Antibody Fv design against a Methylophilaceae copper chaperone

The target was a copper chaperone from Methylophilaceae, possibly a single domain of the full protein.

Target sequence: MTTYKVEKISCMGCVNAITRVLQQGDATARVDADLTSKLIHVEASLSVEEVQQRLERAGYPAVLQA

The site took in the loop at target S10 and C11, the helix from M12 to R20, and the nearby strands and loop between R30 and E43. The binder was an antibody Fv.

Starting design: VH: QVQLKESGPGLVAPSQSLSITCTVSGFSLTSHSVNWIRQPPGKGLEWLGMIFPRGLKNYNSALKSRLSITKDNSKSQVFLKMNSLQTDDTARYYCARMSRSSEDSVDFDYWGQGTLVTVSA VL: DIQMTQTTSSLSASLGDRVTISCRASHDIDDHVNWYQQKPDGTLKLLIYYATNLESGVPSRFSGSGSGTDYSLTISNLEQEDVATYFCQQIKSVPLTFGGGTKLEIK

The predicted pose of the binder on its target:
């Protein structure tokens, strides 16, 4: 499980959109979000680079959190 | 068939804690978020918070200091705990499933019947 | 927080009527609104999601409309089973908030 900051997450429905975008590359992908801190927790078999590329193309630039 | 059912204490004294269990069937808690909503008698609906499939929680900031939402995926149960009850916490408490719509919607497509909790000395 | 206002708290109409229930948001919610029906026994049911989409199994006499901050639920050809309280809900941001409800009665 990896955590990303997603500044453009503005609503609860954005989590559904992000999840579907990642599921195009890994059907088992799951996403939880803390909408106050704008953090997402991703469980997927995708690499960090692939997660970031897919989310950026969808309009949700994601910054990996250490 | 998707079903949710709340089970709670009915009557609770002020300053005590409330514990309510939402038992679900027809879907997995690892696939859908569950939300808690309450309705004081004769009043409207108030969203309390939610728990995501992976266990991350979001709380209504007005109540955050008193709320805890947890779950047990293997028992298909979601738990609401609220501390420091006062009489204005008297309400019908509902759990509801959040849909996984492809349109970025956040809708409560299935609701439990609700359980009345009365906070009275 | 986004506040949802249903100015009409109670509405009385006749069988077969067309009624419209209004909901106003304090901020532009870009169609991020749902409508729910609460029967007198307290049971809740989703009617409309994302302003205009009819939930599966809901009669076509229900429809949603609006944009920006102003949204409406319309019930055409009113039936006895439509006696209920109707709530709008914004889904734009947390906390998710509801209107105060509009109680519909048949006279």
């Amino acid at each position: 499980m990896t955590t990303y900051k997603v500044e453009k997450i503005s609503c609860m429905g954005c989590v559904n959109a992000i999840t579907r975008v990642l599921q195009q590359g890994d059907a088992t992908a799951r996403v939880d979000a803390d909408l106050t801190s704008k953090l997402i927790h991703v469980e997927a078999s995708l690499s960090v680079e692939e997660v970031q590329q897919r989310l950026e193309r969808a309009g949700y630039p994601a910054v990996l959190q250490a | 068939q998707v079903q949710l059912k709340e089970s709670g204490p009915g009557l609770v004294a002020p300053s005590q804690s409330l514990s309510i269990t939402c038992t679900v069937s027809g879907f997995s808690l690892t696939s859908h978020s569950v939300n808690w909503i309450r309705q004081p008698p004769g009043k409207g609906l108030e969203w309390l918070g939610m728990i995501f499939p992976r266990g991350l929680k979001n709380y209504n900031s007005a109540l955050k200091s008193r709320l805890s939402i947890t779950k047990d995926n293997s028992k298909s149960q979601v738990f609401l705990k609220m501390n420091s009850l006062q009489t204005d916490d008297t309400a019908r408490y509902y759990c509801a499933r959040m849909s996984r719509s492809s349109e970025d919607s956040v809708d409560f497509d299935y609701w439990g019947q609700g359980t009345l909790v009365t906070v009275s000395a | 927080d986004i506040q949802m206002t249903q100015t009409t708290s109670s509405l009385s109409a006749s069988l077969g009527d067309r009624v419209t229930i209004s909901c106003r948001a304090s901020h532009d919610i870009d169609d991020h609104v749902n409508w729910y029906q609460q029967k007198p026994d307290g049971t809740l049911k989703l009617l409309i999601y994302y302003a205009t989409n009819l939930e599966s199994g809901v009669p076509s006499r229900f429809s949603g409309s609006g944009s920006g901050t102003d949204y409406s639920l319309t019930i055409s050809n009113l039936e006895q089973e439509d006696v209920a309280t109707y709530f709008c809900q914004q889904i734009k941001s947390v906390p998710l908030t509801f209107g105060g409800g509009t109680k519909l009665e048949i006279k």

Residues were numbered sequentially along each chain, without an antibody numbering scheme. All structures and outcomes here were computed, and none was tested in the laboratory. Each trial made one replacement in the parent, meaning the best design up to that point, and was compared with it. The first parent was the starting design.

Trial 1. Heavy F52W enlarged an aromatic residue in CDR-H2. The parent had no reliable placement on the target, so no partners could be assigned to F52. Computed binding went down, and the replacement was dropped. The variant could not be placed reliably either, leaving the cause unknown.

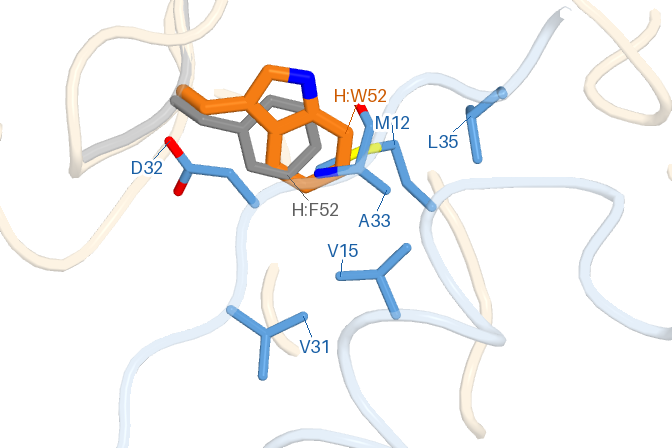
Heavy F52W near target M12, V15, D32 and A33, with the old side chain gray, the new one orange and target residues blue. Throughout, dashed lines are the polar contacts of just the one model drawn; the description keeps to bonds found in a majority of the models.

Trial 2. Heavy M50L exchanged a flexible CDR-H2 methionine, whose contacts were undefined, for branched leucine. This was expected to hurt binding and was not kept. The pose remained uncertain, so any role for side-chain shape was conjecture.

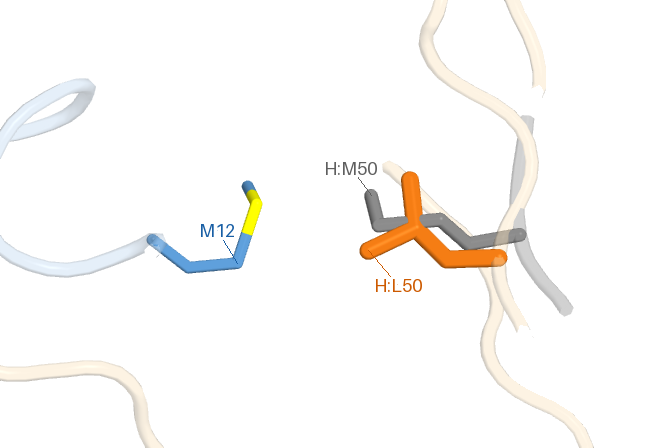
Heavy M50L beside target M12.

Trial 3. Light K92R preserved a positive charge in CDR-L3, where the lysine had no established partner. Computed binding was essentially unchanged, and the parent stayed. R92 grazed target S10 and C11, apparently too lightly to matter.

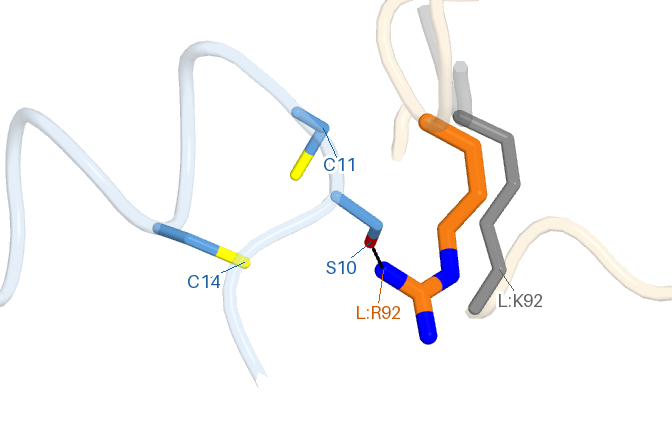
Light K92R with target S10, C11 and C14.

Trial 4. Heavy G55P put proline in place of a CDR-H2 glycine with no assignable contacts. The result was a predicted loss, and glycine was retained. No dependable pose emerged. Proline restricts the backbone and lacks an amide hydrogen, either of which might have suited this loop poorly.

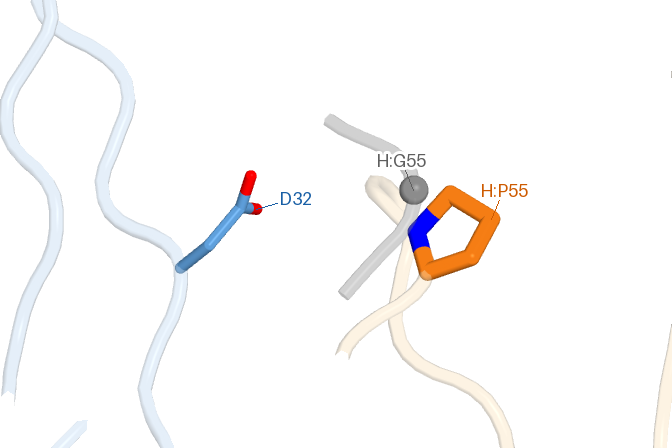
Heavy G55P next to target D32.

Trial 5. Heavy F52P swapped the phenylalanine, its partners still unknown, for a small ring tied into the backbone. The variant was expected to be a weaker binder and was set aside. Its placement was too uncertain to separate the loss of the aromatic group from a change in loop shape.

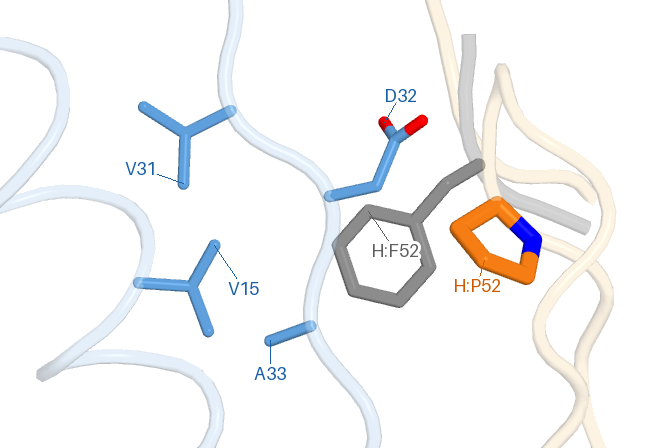
Heavy F52P with target V15, V31, D32 and A33.

Trial 6. Heavy F52V offered a short, branched side chain at the same unplaced position. Computed binding went down, so the parent stood. Again there were no trustworthy contacts, though the result suggested that hydrophobic character alone was insufficient here.

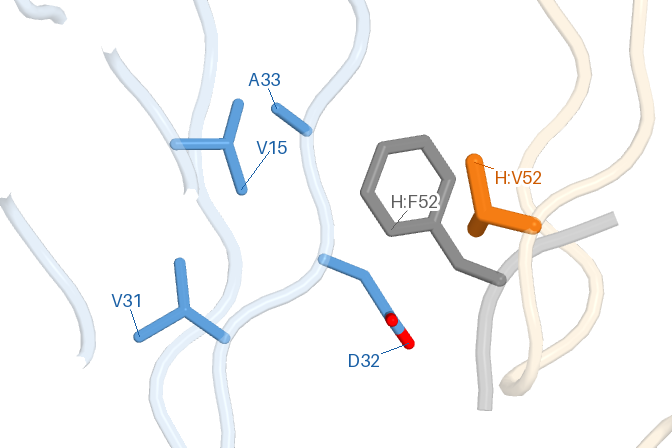
Heavy F52V near target V15, V31, D32 and A33.

Trial 7. Heavy F52R introduced a long, positively charged side chain where the ring had no defined contacts. It was expected to hurt binding and was discarded. With the pose still unresolved, there was no evidence that arginine found an acidic partner.

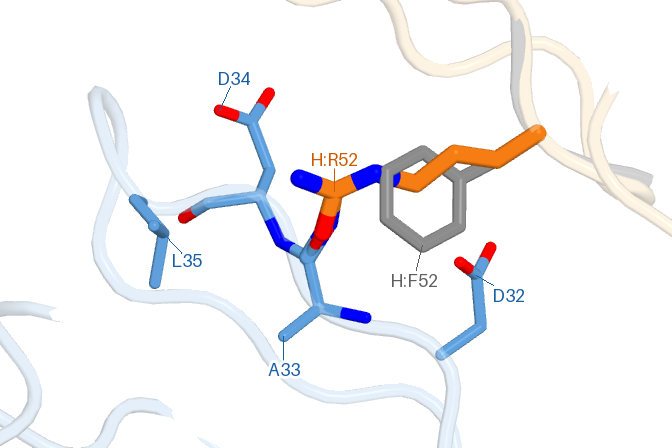
Heavy F52R with target D32, A33, D34 and L35, the old binder laid onto the new pose.

Trial 8. Heavy S105T added a methyl group to a CDR-H3 serine that had no known partner. Predicted binding held about level, and serine remained. T105 formed a backbone hydrogen bond to target N16, a type of contact that did not obviously require threonine.

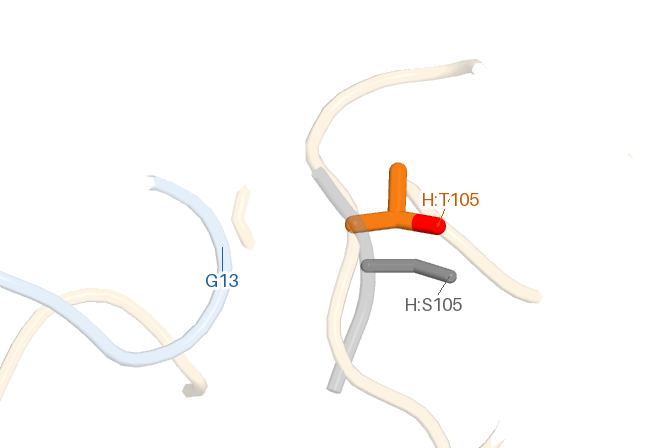
Heavy S105T beside target G13.

Trial 9. Light I91V shortened a CDR-L3 side chain by one carbon; no contacts could be attributed to the isoleucine. Computed binding went up, and this variant became the parent. It had a defined pose, with V91 just brushing target C11 and M12. Such faint contact did not explain the gain, although the smaller residue may have let neighbouring loops settle against the target.

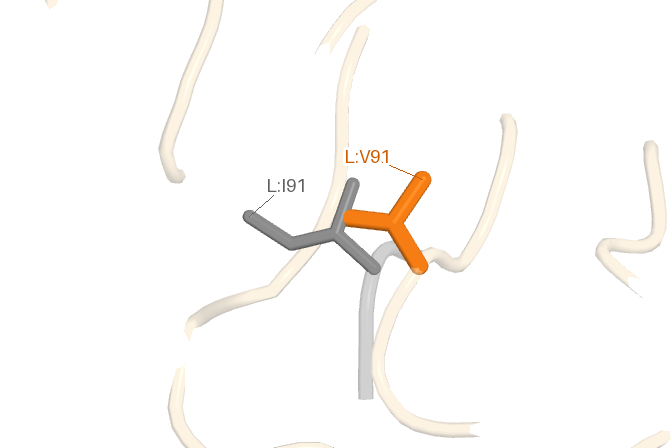
Light I91V, with no target residue close enough to be drawn.

Trial 10. Heavy P53G freed the CDR-H2 backbone at a proline that only skimmed target D32. There was no appreciable change in computed binding, and the parent was kept. G53 skimmed D32 too, while heavy E103 stopped packing against target R20. Neither that packing nor the proline ring seemed essential.

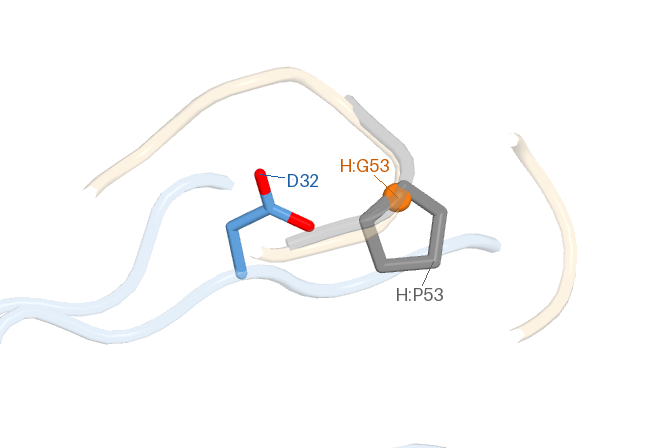
Heavy P53G next to target D32.

Trial 11. Heavy P53D placed a carboxylate at the same position, on the fringe of target D32. A large predicted loss followed, and the replacement was dropped. The variant could no longer be placed with confidence. Since glycine had been tolerated, repulsion between the two aspartates was a likelier cause than removal of proline.

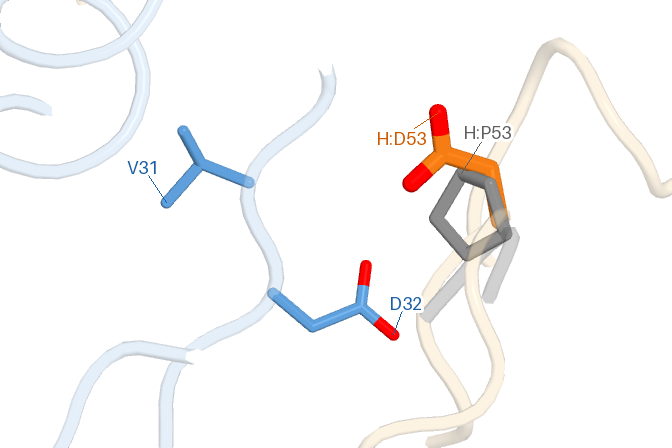
Heavy P53D with target V31 and D32, the variant laid onto the earlier design's pose.

Trial 12. Heavy F52Y added a hydroxyl to the ring, which in this parent lay against target V15, D32 and A33. Computed binding went down sharply, so phenylalanine stayed. The pose became unreliable. A close-fitting, partly nonpolar surface may have offered neither room nor a hydrogen-bond partner for a hydroxyl at the ring's tip.

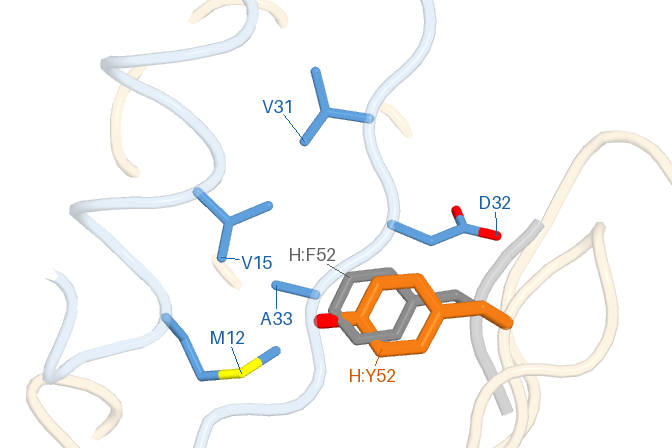
Heavy F52Y among target M12, V15, V31, D32 and A33.

Trial 13. Heavy L56M replaced a CDR-H2 leucine that packed against target D32, A33, D34 and H41 and made a backbone hydrogen bond to D32. It was expected to help binding and was carried forward. M56 kept all those contacts, and heavy F52 now also reached target M12. The unbranched, more flexible side chain probably let the loop seat better along the strand.

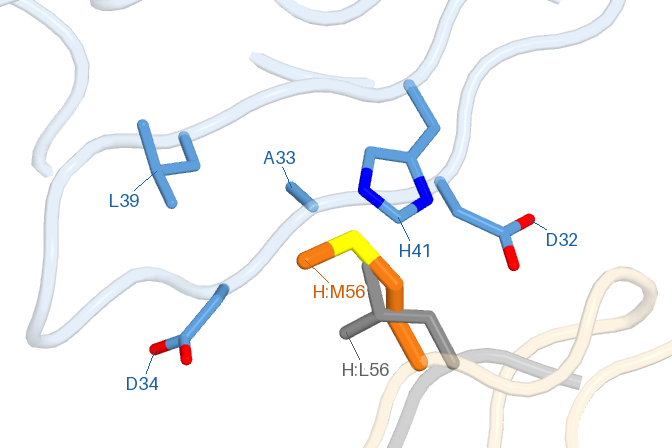
Heavy L56M with target D32, A33, D34, L39 and H41.

Trial 14. Heavy F52W was tried in the new parent, where F52 rested on target M12, V15, D32 and A33. The outcome was a predicted loss, and the parent stood. W52 kept those partners and added a hydrogen bond to the backbone of target A33; heavy R54 also reached target M1, and heavy M56 reached target L39. These extra contacts did not account for the decline, which might have reflected strain from fitting a larger ring.

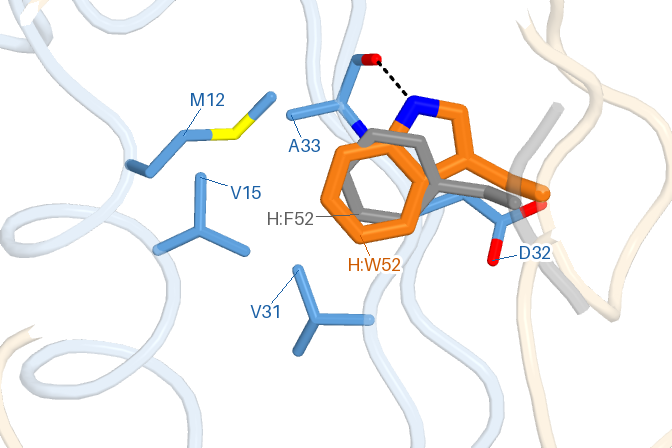
Heavy F52W against target M12, V15, V31, D32 and A33.

Trial 15. Light L96G removed a CDR-L3 side chain that had no persistent contact with the target. Computed binding went down, and leucine was retained. G96 made no lasting contact either, but the salt bridge between heavy D104 and target R20 disappeared. The leucine may have supported the interface indirectly by bracing CDR-H3.

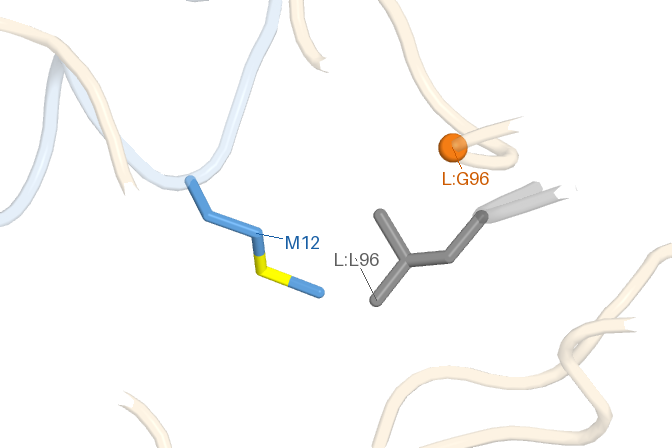
Light L96G near target M12.

Trial 16. Heavy F52N substituted a small polar amide for the ring lying on target M12, V15, D32 and A33. The variant was expected to be a much weaker binder and was rejected. It had no dependable pose. Asparagine presumably could not cover the nonpolar surface, and the results at this position together pointed to a need for both the shape and the nonpolar character of phenylalanine.

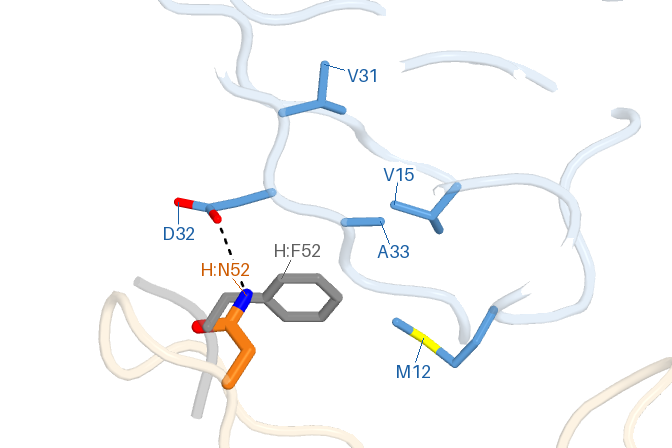
Heavy F52N with target M12, V15, V31, D32 and A33.

Trial 17. Heavy N58D turned an amide into a carboxylate in CDR-H2, where N58 hydrogen-bonded to the backbone of target A33 and L35. This brought a large predicted loss and was not kept. No reliable pose remained. Aspartate cannot normally donate a side-chain hydrogen bond to a backbone carbonyl, and its charge may also have been unwelcome near target D32 and D34.

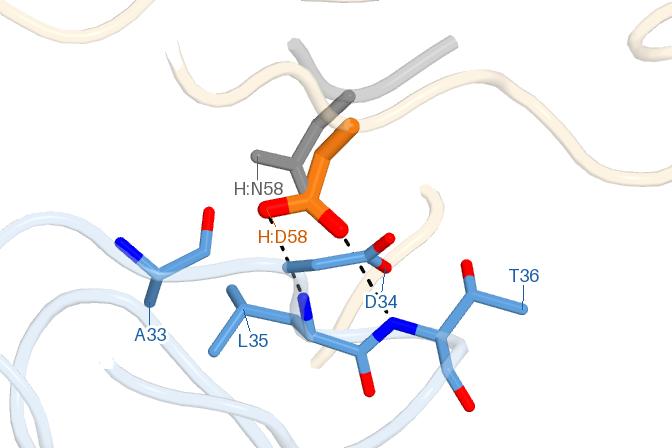
Heavy N58D beside target A33, D34, L35 and T36.

Trial 18. Heavy R100W put a broad aromatic group in place of a CDR-H3 arginine that had no consistent target contact. Computed binding went up greatly, and the replacement was kept. W100 packed against target M12, V15 and N16. Heavy R54 gained target M1, heavy M56 gained target L39, and light K92 formed a backbone-to-backbone hydrogen bond with target M12. Meanwhile heavy F52 left M12, and heavy S105 lost its backbone hydrogen bond to N16. Covering the helix's nonpolar patch with an indole probably outweighed those losses.

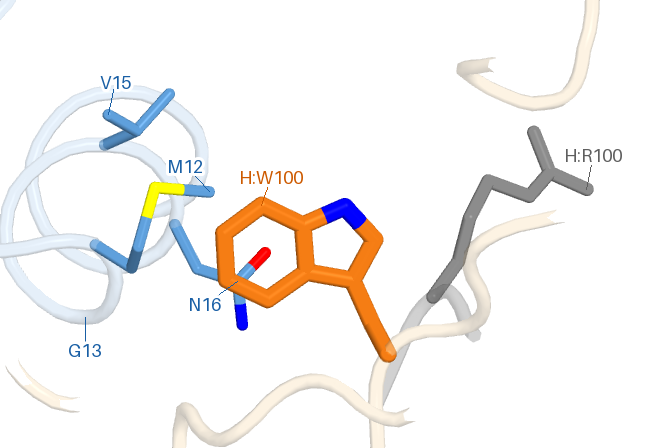
Heavy R100W with target M12, G13, V15 and N16.

The best design came from trial 18 and carried light I91V, heavy L56M and heavy R100W. It had a confidently modelled interface and was expected to be a much stronger binder than the starting design.

Final design: VH: QVQLKESGPGLVAPSQSLSITCTVSGFSLTSHSVNWIRQPPGKGLEWLGMIFPRGMKNYNSALKSRLSITKDNSKSQVFLKMNSLQTDDTARYYCARMSWSSEDSVDFDYWGQGTLVTVSA VL: DIQMTQTTSSLSASLGDRVTISCRASHDIDDHVNWYQQKPDGTLKLLIYYATNLESGVPSRFSGSGSGTDYSLTISNLEQEDVATYFCQQVKSVPLTFGGGTKLEIK

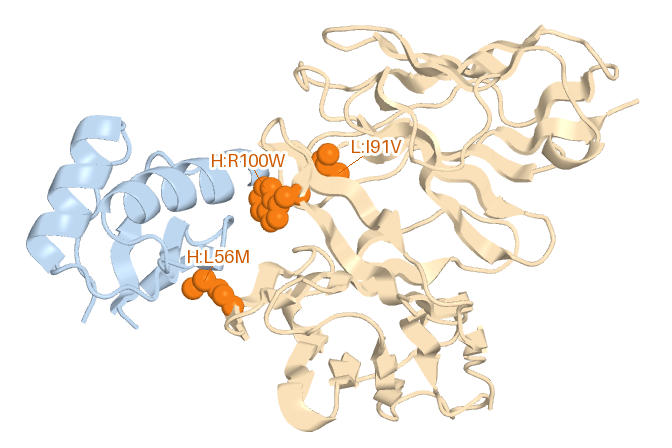
The whole final complex, with the target pale blue, the binder pale orange and side chains differing from the start shown as orange spheres.

On the helix, the predictions favored nonpolar cover for target M12 and V15. Heavy M50, M98, W100 and V106 surrounded M12, while heavy F52 and W100 shared V15. Tryptophan suited heavy 100, but phenylalanine did better at heavy 52 than every alternative tried. Further along, acidic heavy D104 hydrogen-bonded to target N16 and formed a salt bridge with R20.

Along target D32 to L35, the predictions favored hydrogen bonding combined with flexible packing. Heavy R54, G55 and M56 made backbone hydrogen bonds to D32, and R54 added a salt bridge to it despite lying near the like charge of target R30. Methionine at heavy 56 spread onto target L39 and H41, the neutral amide of heavy N58 engaged the target backbone, and light V94 packed on target L35. Heavy R54, M98, D104 and V106 and light V94 were never varied, so their roles rested on modelled contacts alone.

Away from the main contacts, the predictions favored valine over isoleucine at light 91 and keeping the bulk of light L96. The changes to avoid were negative charge at heavy 53 or 58, proline at heavy 55, leucine at heavy 50, and any of the tested departures from phenylalanine at heavy 52.